# Reading a nanobody interface with ribosomal protein bS20

The target is bS20, a protein of the bacterial small ribosomal subunit.

Target sequence: MPLHGSAAKRHRQSEKRRLRNKMVKTRVRSSTRRFLEFVDEKAGEEAQNQYREVSSLLDRAVSKGVLHKNTAARKKRRLHKMLVSLR

The binder is a 125-residue nanobody.

Starting design: QVQLVESGGGSVQAGGSLRLSCVASGDTLIIYRMGWFRQAPGKEREGVAALRTARGRTYYADSVKGRFTVSLDNAKNTVYLQMNSLKPEDTALYYCAAGVNTSDDDLDPENYEYWGQGTQVTVSA

Computed backbone of the complex, before any changes:
């Protein structure tokens, strides 16, 4: 049976939220991978720029409820440590 | 926290092959390198093979070059060690390890912060 009325609306809205959360997590993952690539290449300026991008994405993920703030803080600290080690 | 679980160890005759697996879980996004180490009775733990996670660059001990291959499946957070042409001297407890620092020596156990409990490999003559 196809969804009708308010049940169909709730289904569409739930699917939109699920897809948004998946997109947020994917963007964090791909941005972090790019940061690690710059670290591996010893590309300090590019790594620093990418760290700012990852940090921003992590903060946004917290505000959207996709990540807990303590998880984001731990990830930022670890990535920053890698960045500092390049200098 | 990162948790590492090895599997695939066993007994095999010289010339045989084994494939070890190591599944990483927890805070895996920040892992910079994965490595395989081994320790035979009465000997120090030594690096066997390692891989940097970003571009898959690999490093091998001279004693295993051409026989062992390390690889990574990012989708499964799993690193593998394919061991071919096994020799009795390869007999050891094999450990998976993960590093989150950027030190240059990928086969140095001091550059790895997280460790599995090990899987035994025994190669009979």
């Amino acid at each position: 049976m196809p969804l009708h009325g308010s049940a169909a609306k709730r289904h569409r809205q739930s699917e939109k939220r699920r897809l948004r959360n998946k997109m947020v997590k994917t963007r964090v993952r791909s941005s972090t991978r790019r940061f690690l690539e710059f670290v591996d290449e010893k590309a300090g300026e590019e790594a620093q720029n990418q760290y700012r991008e990852v940090s921003s994405l992590l903060d946004r993920a917290v505000s959207k409820g996709v990540l807990h703030k303590n998880t984001a803080a731990r990830k930022k600290r670890r990535l920053h440590k890698m960045l500092v080690s390049l200098r | 926290q990162v948790q590492l679980v090895e599997s695939g160890g066993g007994s095999v005759q010289a010339g045989g092959s084994l494939r070890l697996s190591c599944v990483a879980s927890g805070d895996t996004l920040i892992i910079y390198r994965m490595g395989w180490f081994r320790q035979a009775p009465g000997k120090e733990r030594e690096g066997v093979a390692a891989l940097r996670t970003a571009r898959g660059r690999t490093y091998y001990a001279d004693s295993v070059k051409g026989r062992f291959t390390v690889s990574l499946d990012n989708a499964k957070n799993t690193v593998y060690l394919q061991m071919n042409s096994l020799k009795p001297e390869d007999t050891a407890l094999y450990y998976c390890a993960a590093g989150v620092n950027t030190s240059d020596d990928d086969l140095d156990p001091e550059n790895y912060e997280y460790w599995g409990q090990g899987t035994q490999v025994t190669v009979s003559a």

Every structure and binding effect here is computed, not measured. Numbering runs sequentially along each chain, without an antibody scheme.

The nanobody sits against a mostly helical surface. In CDR1, D27 pairs with the target's R74 and K75, L29 rests against R29, T32 and K75, I30 against R78 and L79, and Y32 against V39 and D40. CDR2 brings R52, R55 and R57 to the acidic target residues E37, D40 and E41. In CDR3, T102 meets the target's V39, M82 and S85, D104 pairs with K42, and Y114 hydrogen-bonds to R78.

Each mutant is built on the running best, initially this design, and compared with it. All swaps are in the binder.

## 1. I30F, T53L, V100L

This mutant is predicted to bind worse. I30 lies against the target's R78 and L79, while T53 grazes R33 and L36, and V100 grazes R78 and M82. All three grow, so crowding is possible, but the mutant cannot be placed reliably enough to tell.

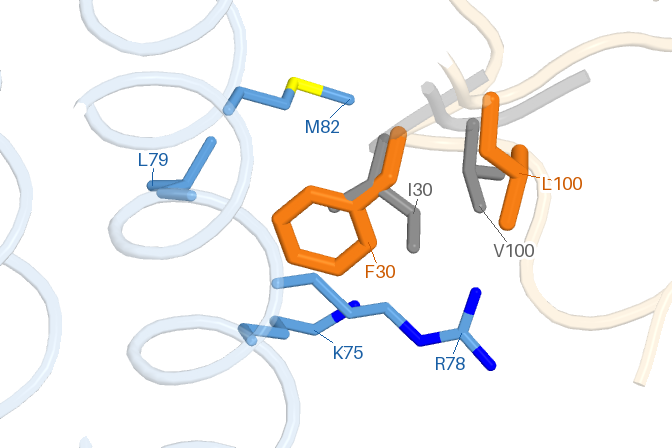
I30F and V100L near target K75, R78, L79 and M82, with old side chains gray, new ones orange and target residues blue. These views use one predicted model apiece and draw its polar contacts as dashes; the text counts only contacts that most of the models share.

## 2. D27Y, R57Y, T102V

Predicted binding is worse with these swaps. They remove D27's salt bridges to target R74 and K75, R57's to D40, and T102's hydrogen bond to S85. No dependable arrangement emerges, and the lost charges are plausible causes.

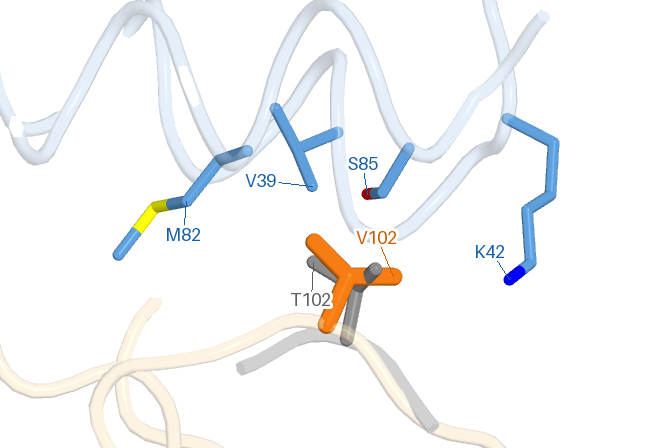
T102V overlaid on the earlier pose, near target V39, K42, M82 and S85.

## 3. R52Y

R52Y alone is predicted to bind worse. Arginine forms a salt bridge with the target's D40, which neutral tyrosine cannot replace. The mutant's placement is uncertain, but the result suggests this charge pair helps anchor CDR2.

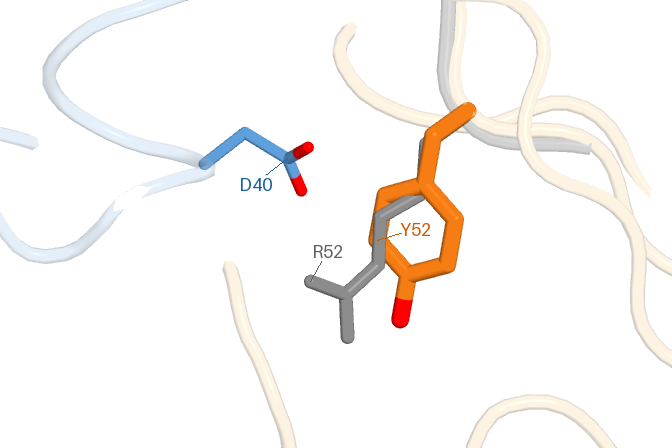
R52Y overlaid on the earlier pose, beside target D40.

## 4. D27S, Y32T, A54T

The prediction here is worse binding. Serine gives up D27's charge, threonine removes the ring lying against target V39 and D40, and position 54 gains a branch beside L36 and E37. With the new contacts unresolved, any could be responsible.

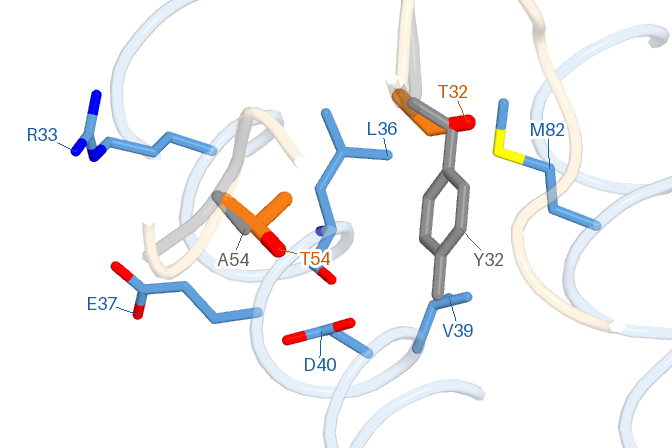
Y32T and A54T overlaid on the earlier pose, near target L36, E37, V39 and D40.

## 5. T53W, A54F, D104Q

These swaps are also predicted to bind worse, and leave the docking unclear. A54 sits close enough to hydrogen-bond to target R33 through the backbone, so large rings at 53 and 54 may not fit. Glutamine also forfeits D104's salt bridge to K42.

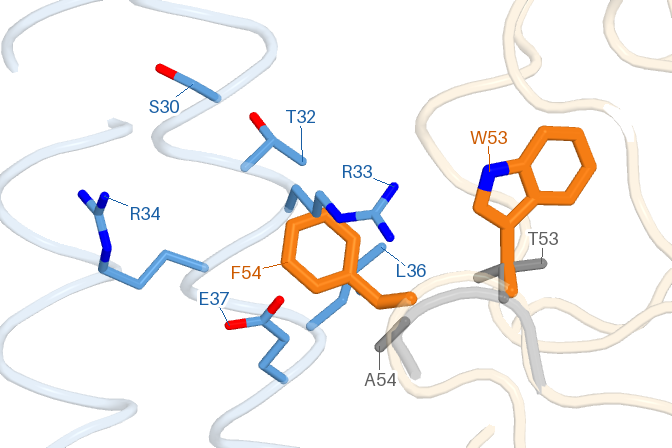
A54F and T53W overlaid on the earlier pose, near target R33, L36 and E37.

## 6. I30F

With I30F alone, predicted binding is about unchanged, and the swap is not kept. Phenylalanine retains contact with the target's R78 but loses L79. Since the ring is tolerated, mutant 1's setback probably involves T53L or V100L.

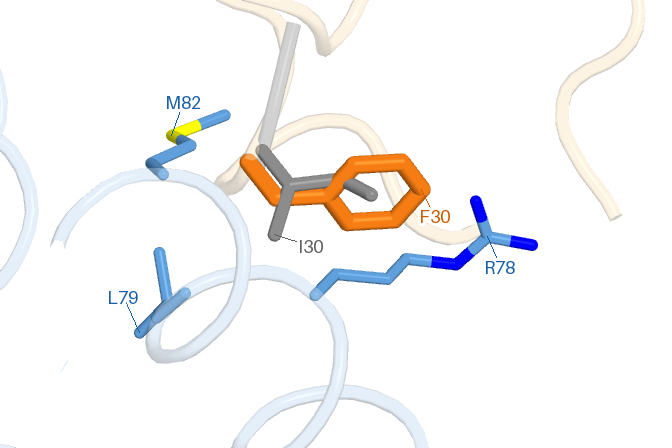
I30F near target R78, L79 and M82.

## 7. R52Y, R55Y, R57Y

The triple tyrosine mutant is predicted to bind worse and finds no convincing placement. It gives up CDR2's salt bridges to target E37, D40 and E41. R52Y is already harmful alone, so we learn little about the other two positions.

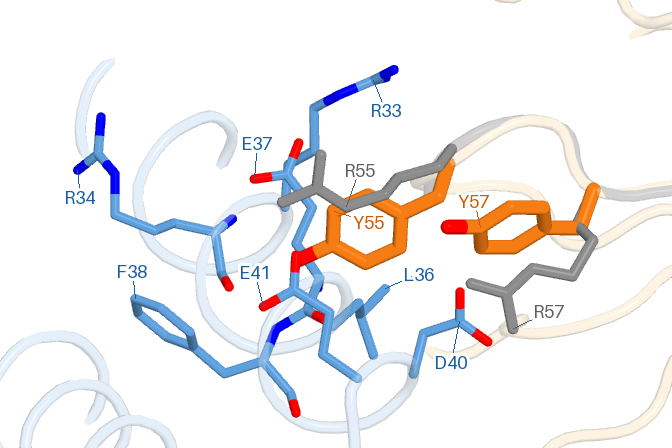
R55Y and R57Y overlaid on the earlier pose, near target E37, D40 and E41.

## 8. I30V, I31E, R57G

Binding is predicted to be worse. Valine shortens the side chain against target R78 and L79, glutamate puts a charge where I31 brushes hydrophobic L36, and glycine removes a salt bridge to D40. The modelled complex is too uncertain to separate these effects.

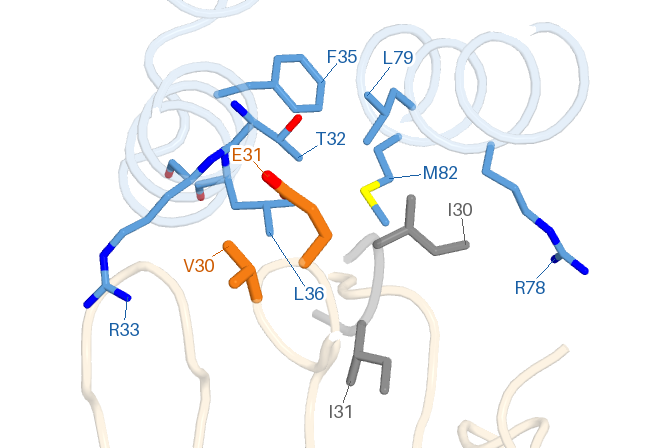
I31E and I30V overlaid on the earlier pose, near target L36, R78 and L79.

## 9. D27G, R55K, V100D

This combination is predicted to bind worse, with no trustworthy geometry. Lysine preserves the charge facing target E37 and E41. Likelier costs are losing D27's pairing with R74 and K75, or placing aspartate near nonpolar M82.

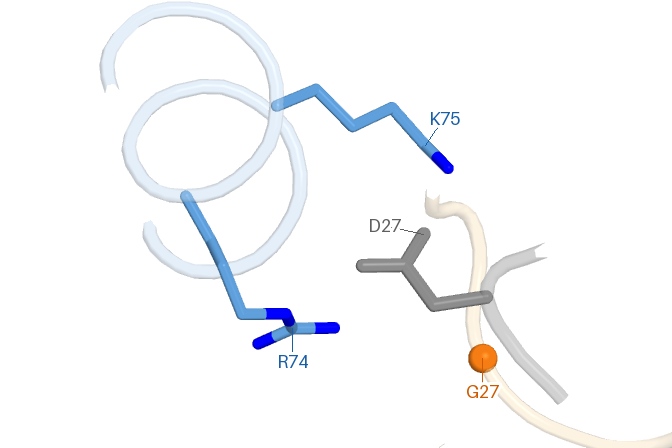
D27G overlaid on the earlier pose, near target R74 and K75.

## 10. R52H, A54I, R55E

Again the mutant is predicted to bind worse. Mostly neutral histidine is a poor substitute for arginine at target D40, isoleucine adds bulk beside L36, and glutamate may repel E37 and E41. These remain inferences, as its position on the target is unsettled.

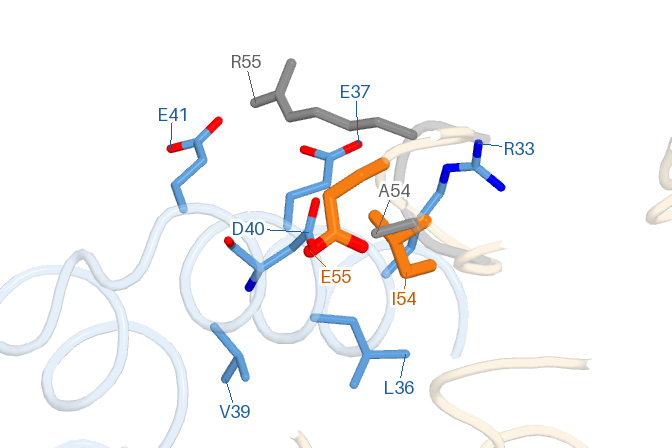
A54I and R55E overlaid on the earlier pose, near target L36, E37 and E41.

## 11. Y32F, V100Y, T102V

This mutant is predicted to bind far better and becomes the running best, carrying all three swaps forward. Y100 lies firmly against the target's R78 and M82, which valine only skims. F32 stays against V39 and D40, and V102 against V39 and M82, although the hydrogen bonds to D40 and S85 disappear.

Fuller nonpolar coverage around V39 and M82 may outweigh those bonds, which compete with water anyway. No single swap can take the credit; T102V also appears in mutant 2.

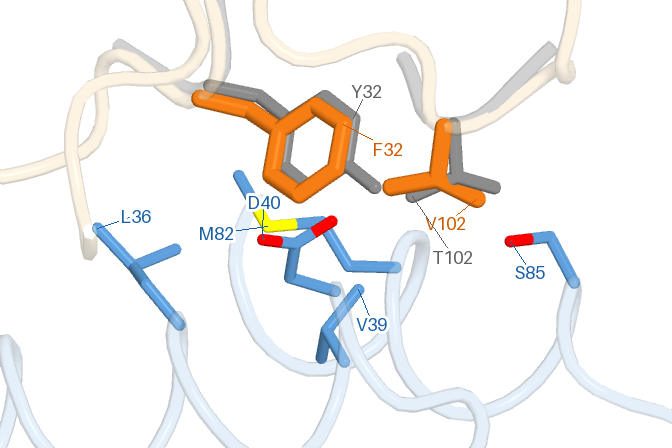
T102V and Y32F near target V39, D40, M82 and S85.

## 12. I31V, T53L, Y100V

Predicted binding becomes far worse, and the placement turns doubtful. Returning to valine withdraws the ring from target R78 and M82, which may explain the drop. However, positions 31 and 53 also change beside L36, and T53L features in mutant 1 too.

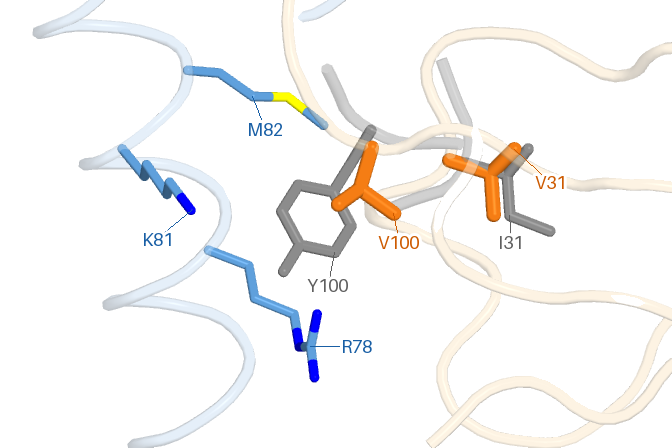
Y100V and I31V, with target R78, K81 and M82.

## 13. F32D, Y100Q, Y114R

These swaps are predicted to bind far worse. Both rings, against target V39 and D40 and against R78 and M82, give way to polar groups. Although no reliable complex results, repulsion is plausible: D32 would face D40, and R114 replaces a hydrogen-bond partner of R78.

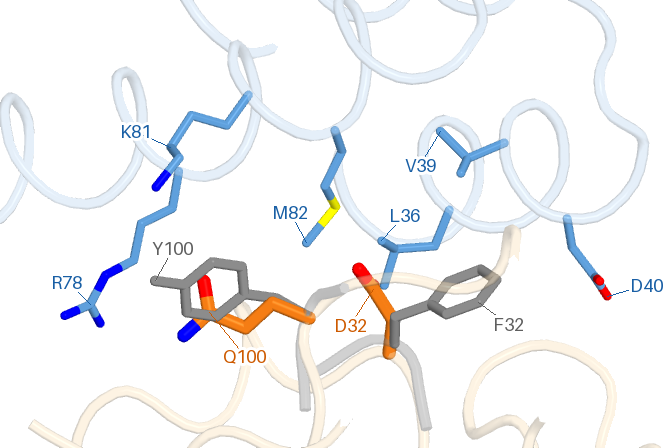
Y100Q and F32D overlaid on the earlier pose, near target V39, D40, R78 and M82.

## 14. I30L

I30L is predicted to bind better and joins the running best. Leucine touches the same target residues as isoleucine now does, K75, R78 and L79, while R57 loses its salt bridge to D40. The contacts do not explain the gain; perhaps branching farther from the backbone fits more comfortably.

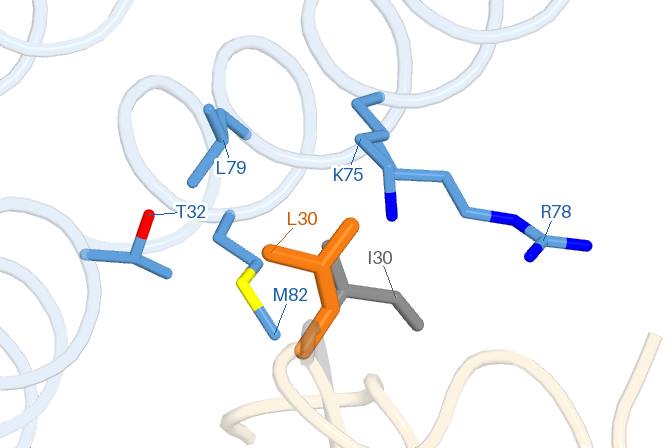
I30L near target K75, R78 and L79.

## 15. F32R

Arginine here is predicted to bind far worse, and the mutant has no well-defined seat. F32 covers the target's V39, D40 and M82. Pairing arginine with D40 looks attractive, but the result suggests that a ring over the nonpolar neighbours matters more.

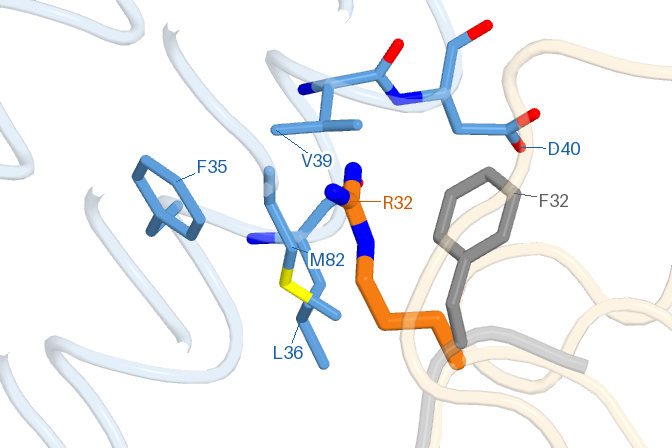
F32R overlaid on the earlier pose, near target V39, D40 and M82.

## 16. R55L, D105G, E110R

This mutant is predicted to bind better, and all three swaps enter the running best. L55 trades salt bridges to target E37 and E41 for close contact with E37, D40 and E41, while R57 regains its bridge to D40.

Positions 105 and 110 make no persistent target contact before or after, though they could influence loop shape or overall charge. The gain therefore cannot be assigned to leucine alone.

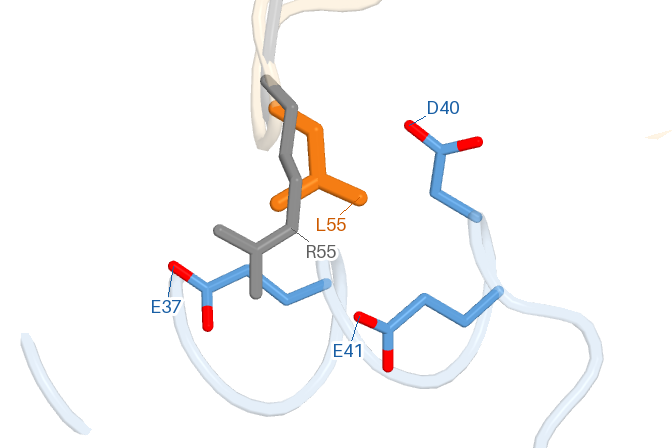
R55L near target E37, D40 and E41.

## What this target wants from a binder

The best design overall is mutant 16, which has a confidently modelled interface and is predicted to bind far better than the start. It carries I30L, Y32F, R55L, V100Y, T102V, D105G and E110R.

Final design: QVQLVESGGGSVQAGGSLRLSCVASGDTLLIFRMGWFRQAPGKEREGVAALRTALGRTYYADSVKGRFTVSLDNAKNTVYLQMNSLKPEDTALYYCAAGYNVSDGDLDPRNYEYWGQGTQVTVSA

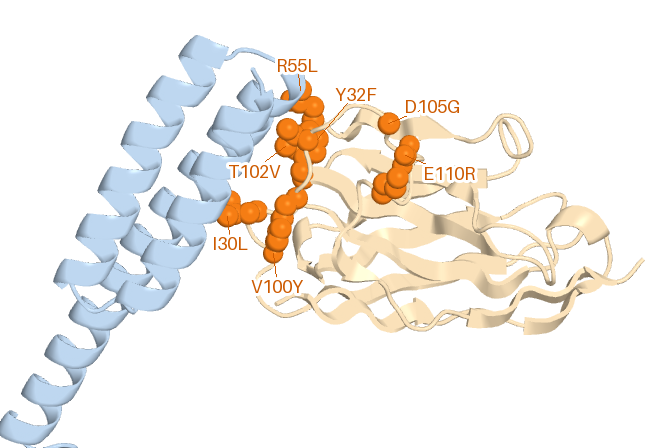
The whole final complex, with the target pale blue, the binder pale orange and side chains that differ from the start as orange spheres.

The predictions favor a largely nonpolar centre: binder F32 and V102 over target V39 and M82, Y100 against R78, L30 against K75, R78 and L79, and L29 against R29 and T32. Single swaps support leucine at 30 and a ring rather than arginine at 32; Y100 and V102 are supported only in combination.

Around that centre, they favor complementary charges. Binder R52 pairing with target D40 has the clearest support. The best design also keeps R57 with D40, D27 with K75 and D104 with K42, although none is tested alone. Position 55 can do without a charge, and small A54 sits against target L36 and E37.

The predictions argue against removing R52's charge or putting a charge at 32. More tentatively, since these changes come only in groups, they discourage bulk at 53 and 54, losing the ring at 100, and like charges facing each other across the interface.